# Fitting a minibinder to a strand edge

The exposed edge of a β-sheet poses a double chemical problem. Its backbone offers hydrogen bonds only to a well-aligned partner, while the side chains around it, some oily and some charged, each need suitable company. Here that edge belongs to UDP-3-O-(3-hydroxymyristoyl)glucosamine N-acyltransferase from Acidobacteriota, and the partner is an 81-residue minibinder.

Target sequence: MIGGDGFGYTLAGDRYQKFPQIGGVEIEDDVEIGANCCIDRAALGVTRIGEGTKLDNLVHVAHNCLIGRHVVVAAQTGFSGSVTVGDYAVIGGQVGVGEKARIDSKAVVGGKAGILTGQRITAGEPVWGIPARPLRQHLKGLAQVARLTATNQELRELRKKVAELESAQRRG

Starting binder: MSQSMIAYLARKALALGARVTVRKKALIFEFGGDTLVARKSSMRQARKMYELLQKMSGDLSMEERKREFKKLAEEFEKENN

Predicted complex (target, then binder):
Amino acid sequence: MIGGDGFGYTLAGDRYQKFPQIGGVEIEDDVEIGANCCIDRAALGVTRIGEGTKLDNLVHVAHNCLIGRHVVVAAQTGFSGSVTVGDYAVIGGQVGVGEKARIDSKAVVGGKAGILTGQRITAGEPVWGIPARPLRQHLKGLAQVARLTATNQELRELRKKVAELESAQRRG
Amino acid sequence: MSQSMIAYLARKALALGARVTVRKKALIFEFGGDTLVARKSSMRQARKMYELLQKMSGDLSMEERKREFKKLAEEFEKENN
């Protein structure tokens, strides 16, 4: 029987029971799915995992995601609802992908990157968000960021003075 | 075997800690070091797999789950050869 769209009953010669309808999920051939992954059914339409895609352990594919063909996804990455991933994309572990984000074909996303809701990741240079740094260097960086407003103000003041000096030299 | 059945068996097995591979003619389940191959053309194997997954979701120890899984895996291996 072609299980109707989200509904399946099969009567075998010696008896058969109704299979629960889990509708809204399509998993194509040569897909490998690691342990403890969660693949949510779609609210409307389908959640799809394309041919040849490999999901490592503990990956979450939320409702209505369209995961393309030959995608590889490392462990503990989560896709929020309605994410689209193009064919041959490579996605690292512990990546968080916001709702309705679009990851283009062959894009490369490094581990622990955070992809915002609605963000589009194009193919090209790999994207990455959070490399670890020695703690002291990180703390110095934070202090420098906190100083930026003051630094920018000083810079604006210096630019004014330079312009005044240049104007005075031309007149003089 | 319909896409609805494939998705159901896969999601149920994944919730129990198995790995799932979908092939053109078969579903492959890996659990506890054993491999079970269910032919997509066999409604008997689909029903047996459904029954196994329901049993494993019940009050069985991990060792009992592994034994039941291995037993069915061996049964299917004989049928598939």
């Amino acid at each position: 029987m072609i299980g109707g769209d989200g509904f399946g009953y099969t009567l075998a010669g010696d008896r058969y029971q109704k299979f629960p309808q889990i509708g809204g999920v399509e998993i194509e051939d040569d897909v490998e799915i690691g342990a403890n992954c969660c693949i949510d059914r779609a609210a409307l339409g389908v959640t799809r995992i394309g041919e040849g895609t490999k999901l490592d352990n503990l990956v979450h594919v939320a409702h209505n995601c369209l995961i393309g063909r030959h995608v590889v996804v490392a462990a503990q990455t989560g896709f929020s609802g309605s994410v689209t991933v193009g064919d041959y994309a490579v996605i690292g572990g512990q990546v968080g992908v916001g709702e309705k984000a679009r990851i283009d074909s062959k894009a490369v996303v490094g581990g622990k990157a955070g992809i915002l809701t609605g963000q589009r990741i194009t193919a090209g240079e790999p994207v990455w968000g959070i490399p670890a740094r020695p703690l002291r260097q990180h703390l110095k960086g934070l202090a420098q960021v906190a100083r930026l407003t003051a630094t920018n103000q000083e810079l604006r003041e210096l630019r004014k003075k330079v312009a005044e000096l240049e104007s005075a030299q031309r007149r003089g | 075997m319909s896409q609805s059945m494939i998705a159901y068996l896969a999601r149920k097995a994944l919730a129990l800690g198995a790995r799932v591979t979908v092939r053109k003619k078969a579903l492959i389940f890996e659990f506890g070091g054993d491999t079970l191959v269910a032919r997509k053309s066999s409604m008997r194997q689909a029903r047996k797999m459904y029954e196994l997954l329901q049993k494993m979701s019940g009050d069985l120890s991990m060792e009992e789950r592994k034994r039941e899984f291995k037993k069915l895996a061996e049964e299917f291996e004989k049928e598939n050869n």

Every verdict on binding, like every structure, is predicted rather than measured. The starting design, which has no reliable placement on the target, is the first running best.

## Round 1: R19→T

Q: What happens when the long arginine in the binder's first strand becomes threonine?

A: The variant comes out behind in the prediction. Neither design is reliably placed, so contacts cannot say why. R19 stays.

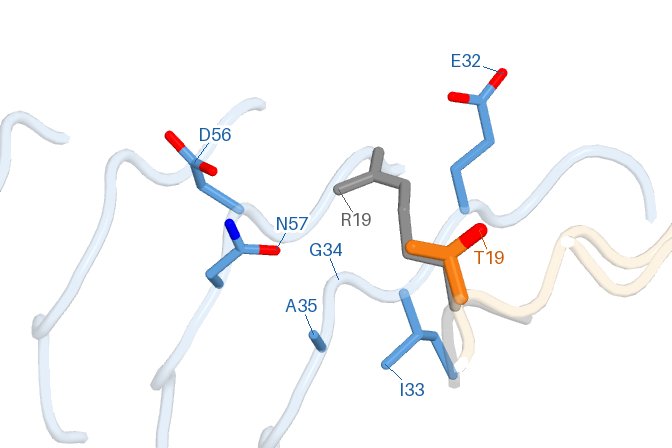
R19→T, with the old side chain gray, the new one orange, and target residues including G34, A35 and N57 blue. Each close-up shows one of several predicted models, with close polar atoms joined by dashes; some don't hold up in repeat predictions, and the text doesn't count them.

## Round 2: A18→N

Q: What does a polar amide do in the binder loop before that strand?

A: It comes out ahead and becomes the running best. The binder now has a credible modelled position, with N18 grazing target G34, A35 and N36. Such faint contact explains little, though asparagine may suit the loop's turn.

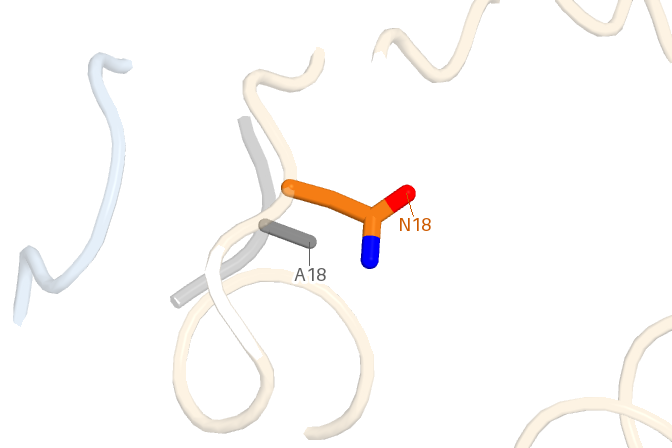
A18→N, with no target residue near enough to draw.

## Round 3: N18→P

Q: And proline at the same position?

A: The prediction puts it far behind, so N18 is kept. The light touch on target G34 through N36 gives way to an uncertain placement, perhaps because proline's ring restricts the loop's backbone.

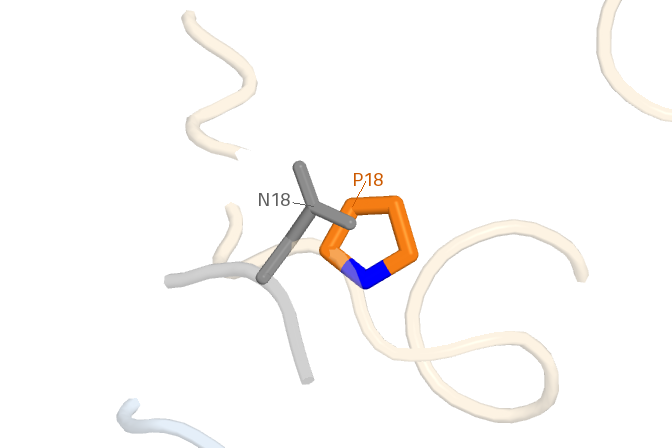
N18→P, with no target residue within drawing range.

## Round 4: T21→K

Q: How does lysine compare with threonine in the binder's first strand?

A: Lysine comes out ahead and is carried forward. Both residues rest against target E32, and a positive side chain plausibly suits that acid better. The gain comes even though binder V22 loses its packing against target I27.

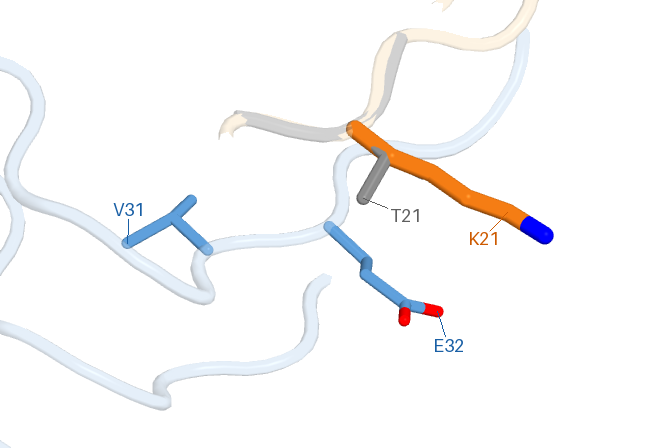
T21→K beside target V31 and E32, with the old binder laid onto the new pose.

## Round 5: A7→F

Q: What follows from putting an aromatic ring on the binder's first helix?

A: This design falls far behind and is dropped. A7 sits against target V25, whereas the phenylalanine variant finds no dependable position. The space probably fits a methyl group but not a ring.

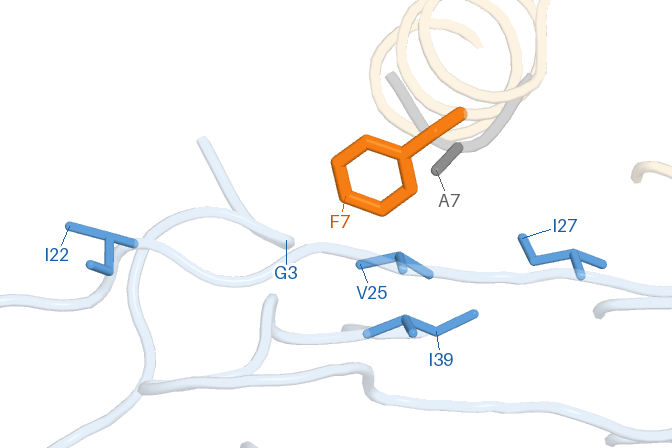
A7→F among target residues including V25, I27 and I39.

## Round 6: A10→P/E51→D

Q: Suppose the binder's first helix takes a proline and its second a shorter acid?

A: The pair comes out far behind, and neither is kept. Beforehand, A10 brushes target I27 and binder E51 has no lasting target contact; afterwards, the docking is uncertain. Proline's disruption of helices makes it the likelier culprit, but the changes are not tested apart.

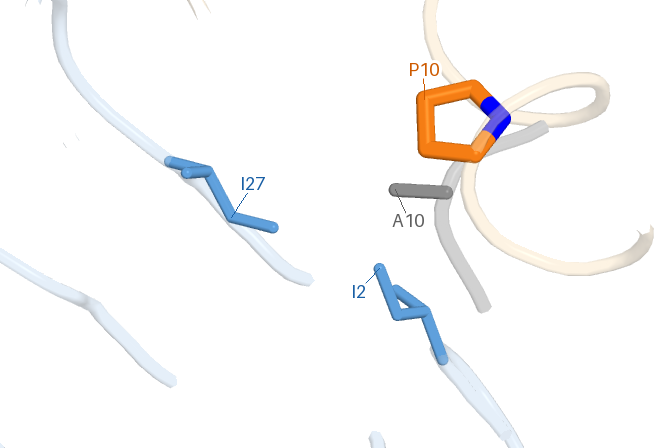
A10→P near target I2 and I27.

## Round 7: V20→A

Q: What if a valine in the binder's first strand shrinks to alanine?

A: It lands behind in the prediction, and the running best stands. V20 hydrogen-bonds to target I33, backbone to backbone, while the variant cannot be placed reliably. Alanine has the same backbone groups, so its weaker strand preference may matter in this setting.

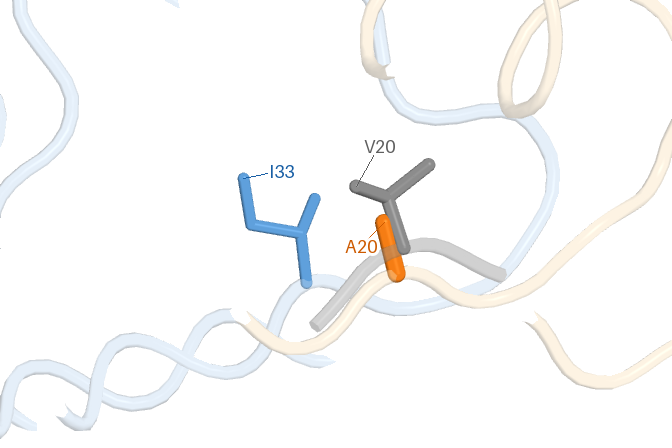
V20→A beside target I33.

## Round 8: R19→T

Q: How does this threonine fare with binder N18 and K21 present?

A: It comes out behind and is set aside. Like arginine, it lies against target G34 and A35, but the hydrogen bond to target N57 disappears. Binder L14 also loses its backbone bond to target N36.

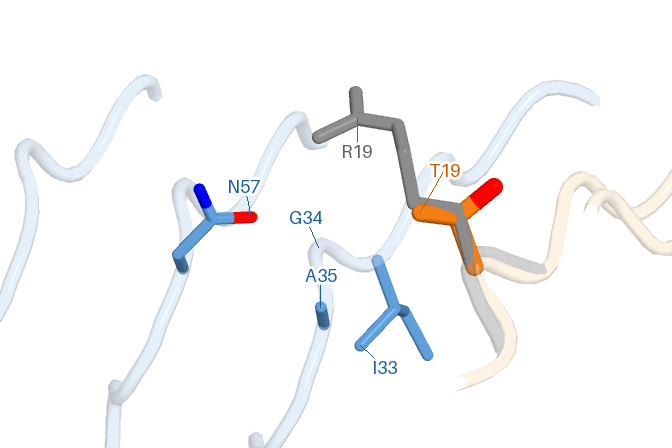
R19→T with target I33, G34, A35 and N57.

## Round 9: K24→R

Q: Does the kind of positive side chain matter in the binder loop after the strand?

A: The two come out about level, so K24 remains. Either residue only skims target D29. A close approach of like charges, binder R23 and target K54, goes away without evident benefit.

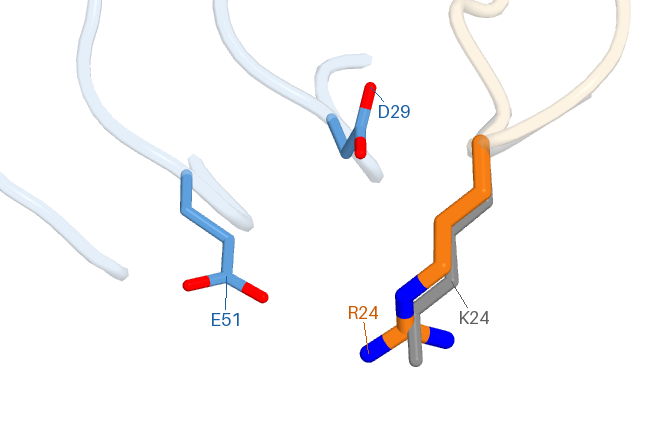
K24→R near target D29 and E51.

## Round 10: R47→Y

Q: What comes of tyrosine on the binder's second helix?

A: The prediction is roughly a tie, and R47 stays. Arginine has no persistent target contact, whereas tyrosine hydrogen-bonds to target Q17 and leans on Q17 and F19. Added contacts need not improve a design, and why these do not is unclear.

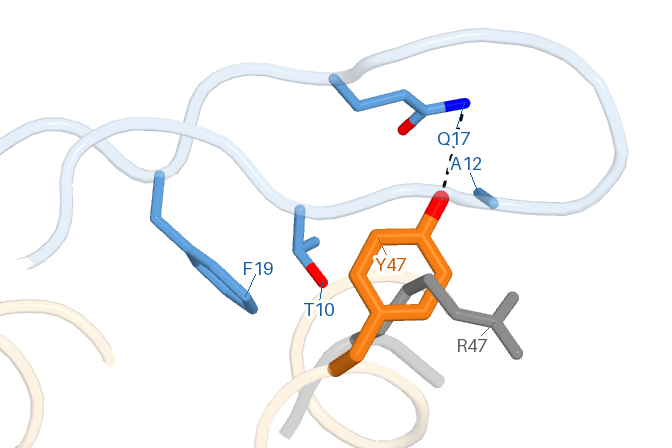
R47→Y with target T10, A12, Q17 and F19.

## Round 11: V22→R

Q: What about arginine late in the binder's first strand, near the target's acids?

A: It finishes far behind and is discarded. V22 pairs its backbone with target D30 and V31, but with arginine the binder has no trustworthy placement. A long, charged residue probably supports this pairing less well than compact, β-branched valine.

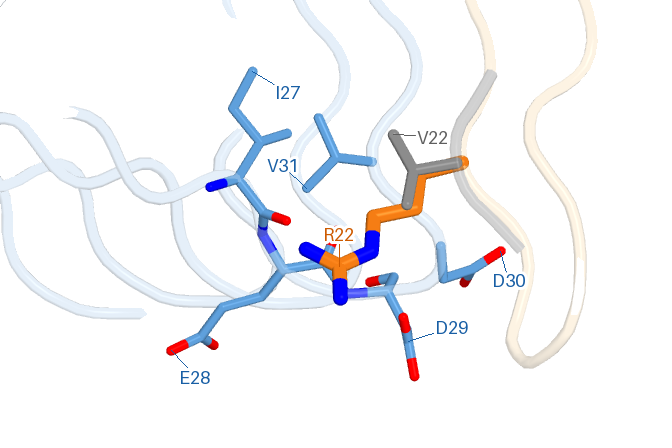
V22→R near target I27 through V31, with the variant laid onto the earlier design's pose.

## Round 12: L14→V

Q: How does a shorter hydrophobic residue do on the binder's first helix?

A: Valine comes out ahead, giving a new running best. It keeps leucine's packing against target I33 and the backbone bond to N36, and adds contact with target C37. Its shape may nest better in this nonpolar patch.

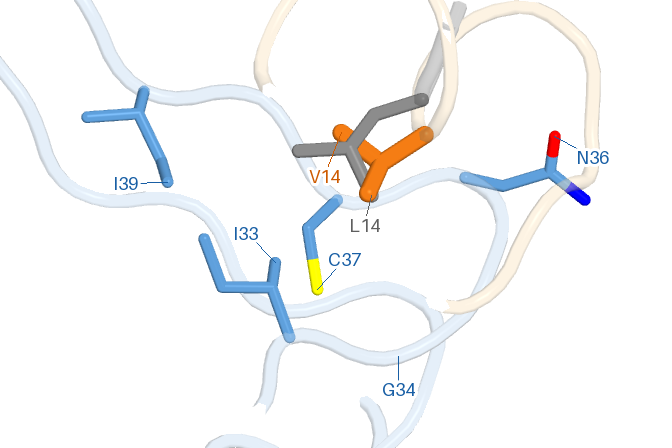
L14→V among target residues including I33, N36 and C37.

## Round 13: A10→V/V20→A

Q: What if the binder's helix gains bulk while its strand loses some?

A: Together the changes come out ahead, and both are kept. V10 presses against target I27, which alanine only brushes. A20 retains the backbone bond to target I33, and the backbone of binder G17 gains a hydrogen bond to target N36.

V20→A alone trails in round 7, so its effect seems to depend on its surroundings. The larger V10 may compensate, but V14 is also new since then, and neither change can take sole credit.

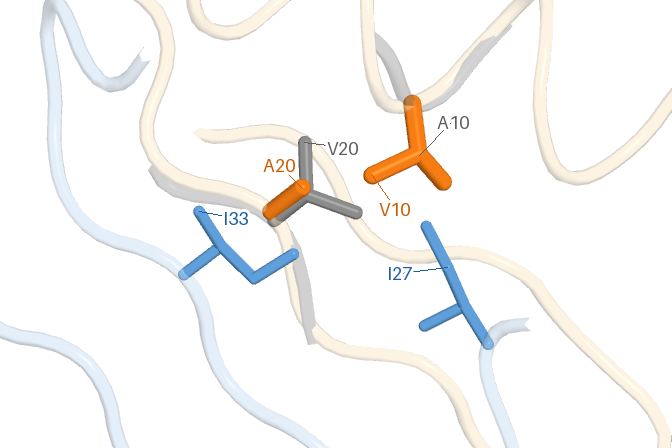
A10→V/V20→A with target I27 and I33.

## Round 14: V22→S

Q: How does small, polar serine compare at binder position 22?

A: The prediction leaves it far behind, so V22 stays. Backbone pairing with target D30 and V31 survives, while binder G17 loses its bond to target N36. Taken with the arginine result, this suggests that valine's nonpolar, strand-favoring side chain steadies the wider interface.

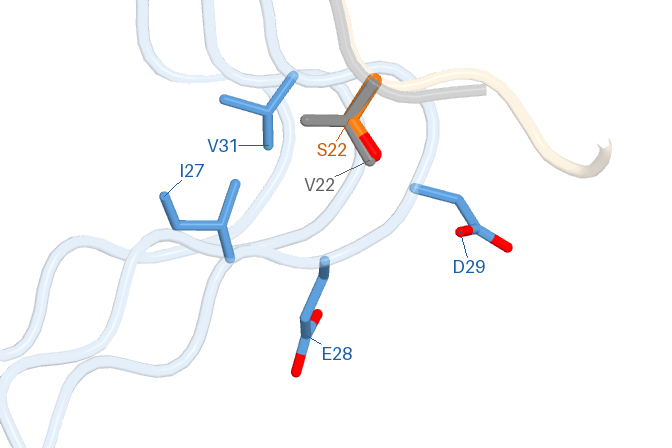
V22→S near target I27, E28, D29 and V31.

## Round 15: K66→R

Q: What does exchanging lysine for arginine do on the binder's third helix?

A: It comes out about even and is not adopted. Neither side chain keeps in contact with the target, which fits the outcome.

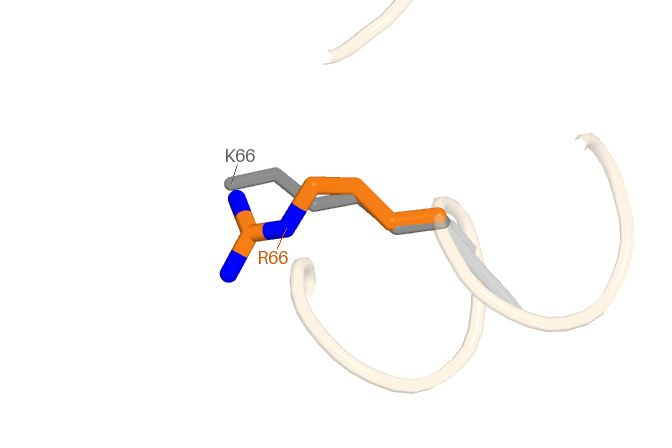
K66→R, with no target residue close enough to show.

## Round 16: R19→T

Q: With binder V10, V14 and A20 in place, how does threonine fare at position 19?

A: Again it comes out behind, and R19 is retained. Contact with target G34 and A35 persists, but the hydrogen bond to N57 is lost, probably because threonine is too short to reach.

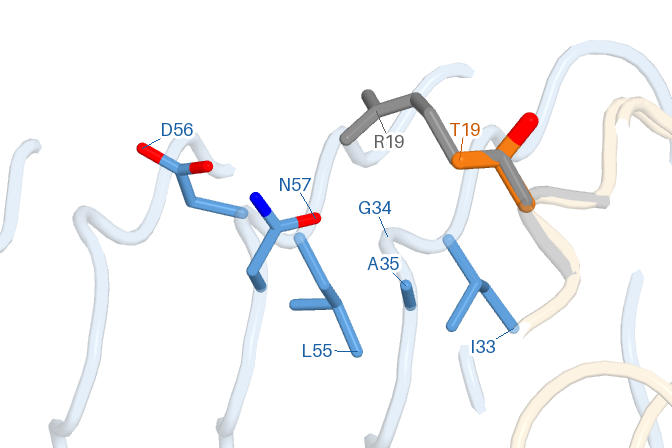
R19→T with target residues including G34, A35 and N57.

## What this target asks of a binder

The overall best is the round 13 design, carrying A10→V/L14→V/A18→N/V20→A/T21→K. It comes out far ahead of the start, with a confidently predicted interface.

Final binder: MSQSMIAYLVRKAVALGNRAKVRKKALIFEFGGDTLVARKSSMRQARKMYELLQKMSGDLSMEERKREFKKLAEEFEKENN

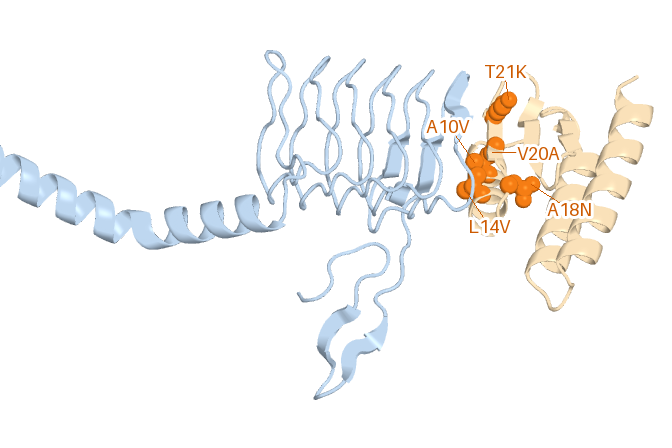
The final complex, with the target pale blue, the binder pale orange and side chains that differ from the start as orange spheres.

The predictions favor a binder strand that pairs with the target's edge, position 20 with target I33 and position 22 with D30 and V31. Valine is preferred at 22, while alanine at 20 is favored only alongside V10 and V14. On the binder's first helix, compact nonpolar A7, V10 and V14 cover target V25, I27, I33 and C37. Binder Q3 and R11 add hydrogen bonds to the target backbone, though neither is varied.

Around this core, the predictions favor asparagine at binder position 18, arginine at 19 reaching target N57, and lysine at 21 beside target E32. Binder R23 and K40, also unvaried, form modelled salt bridges, the former with target D30 and E32 and the latter with D29.

They disfavor a bulky ring at binder position 7, threonine at 19, arginine or serine at 22, and proline at 18 and probably at 10.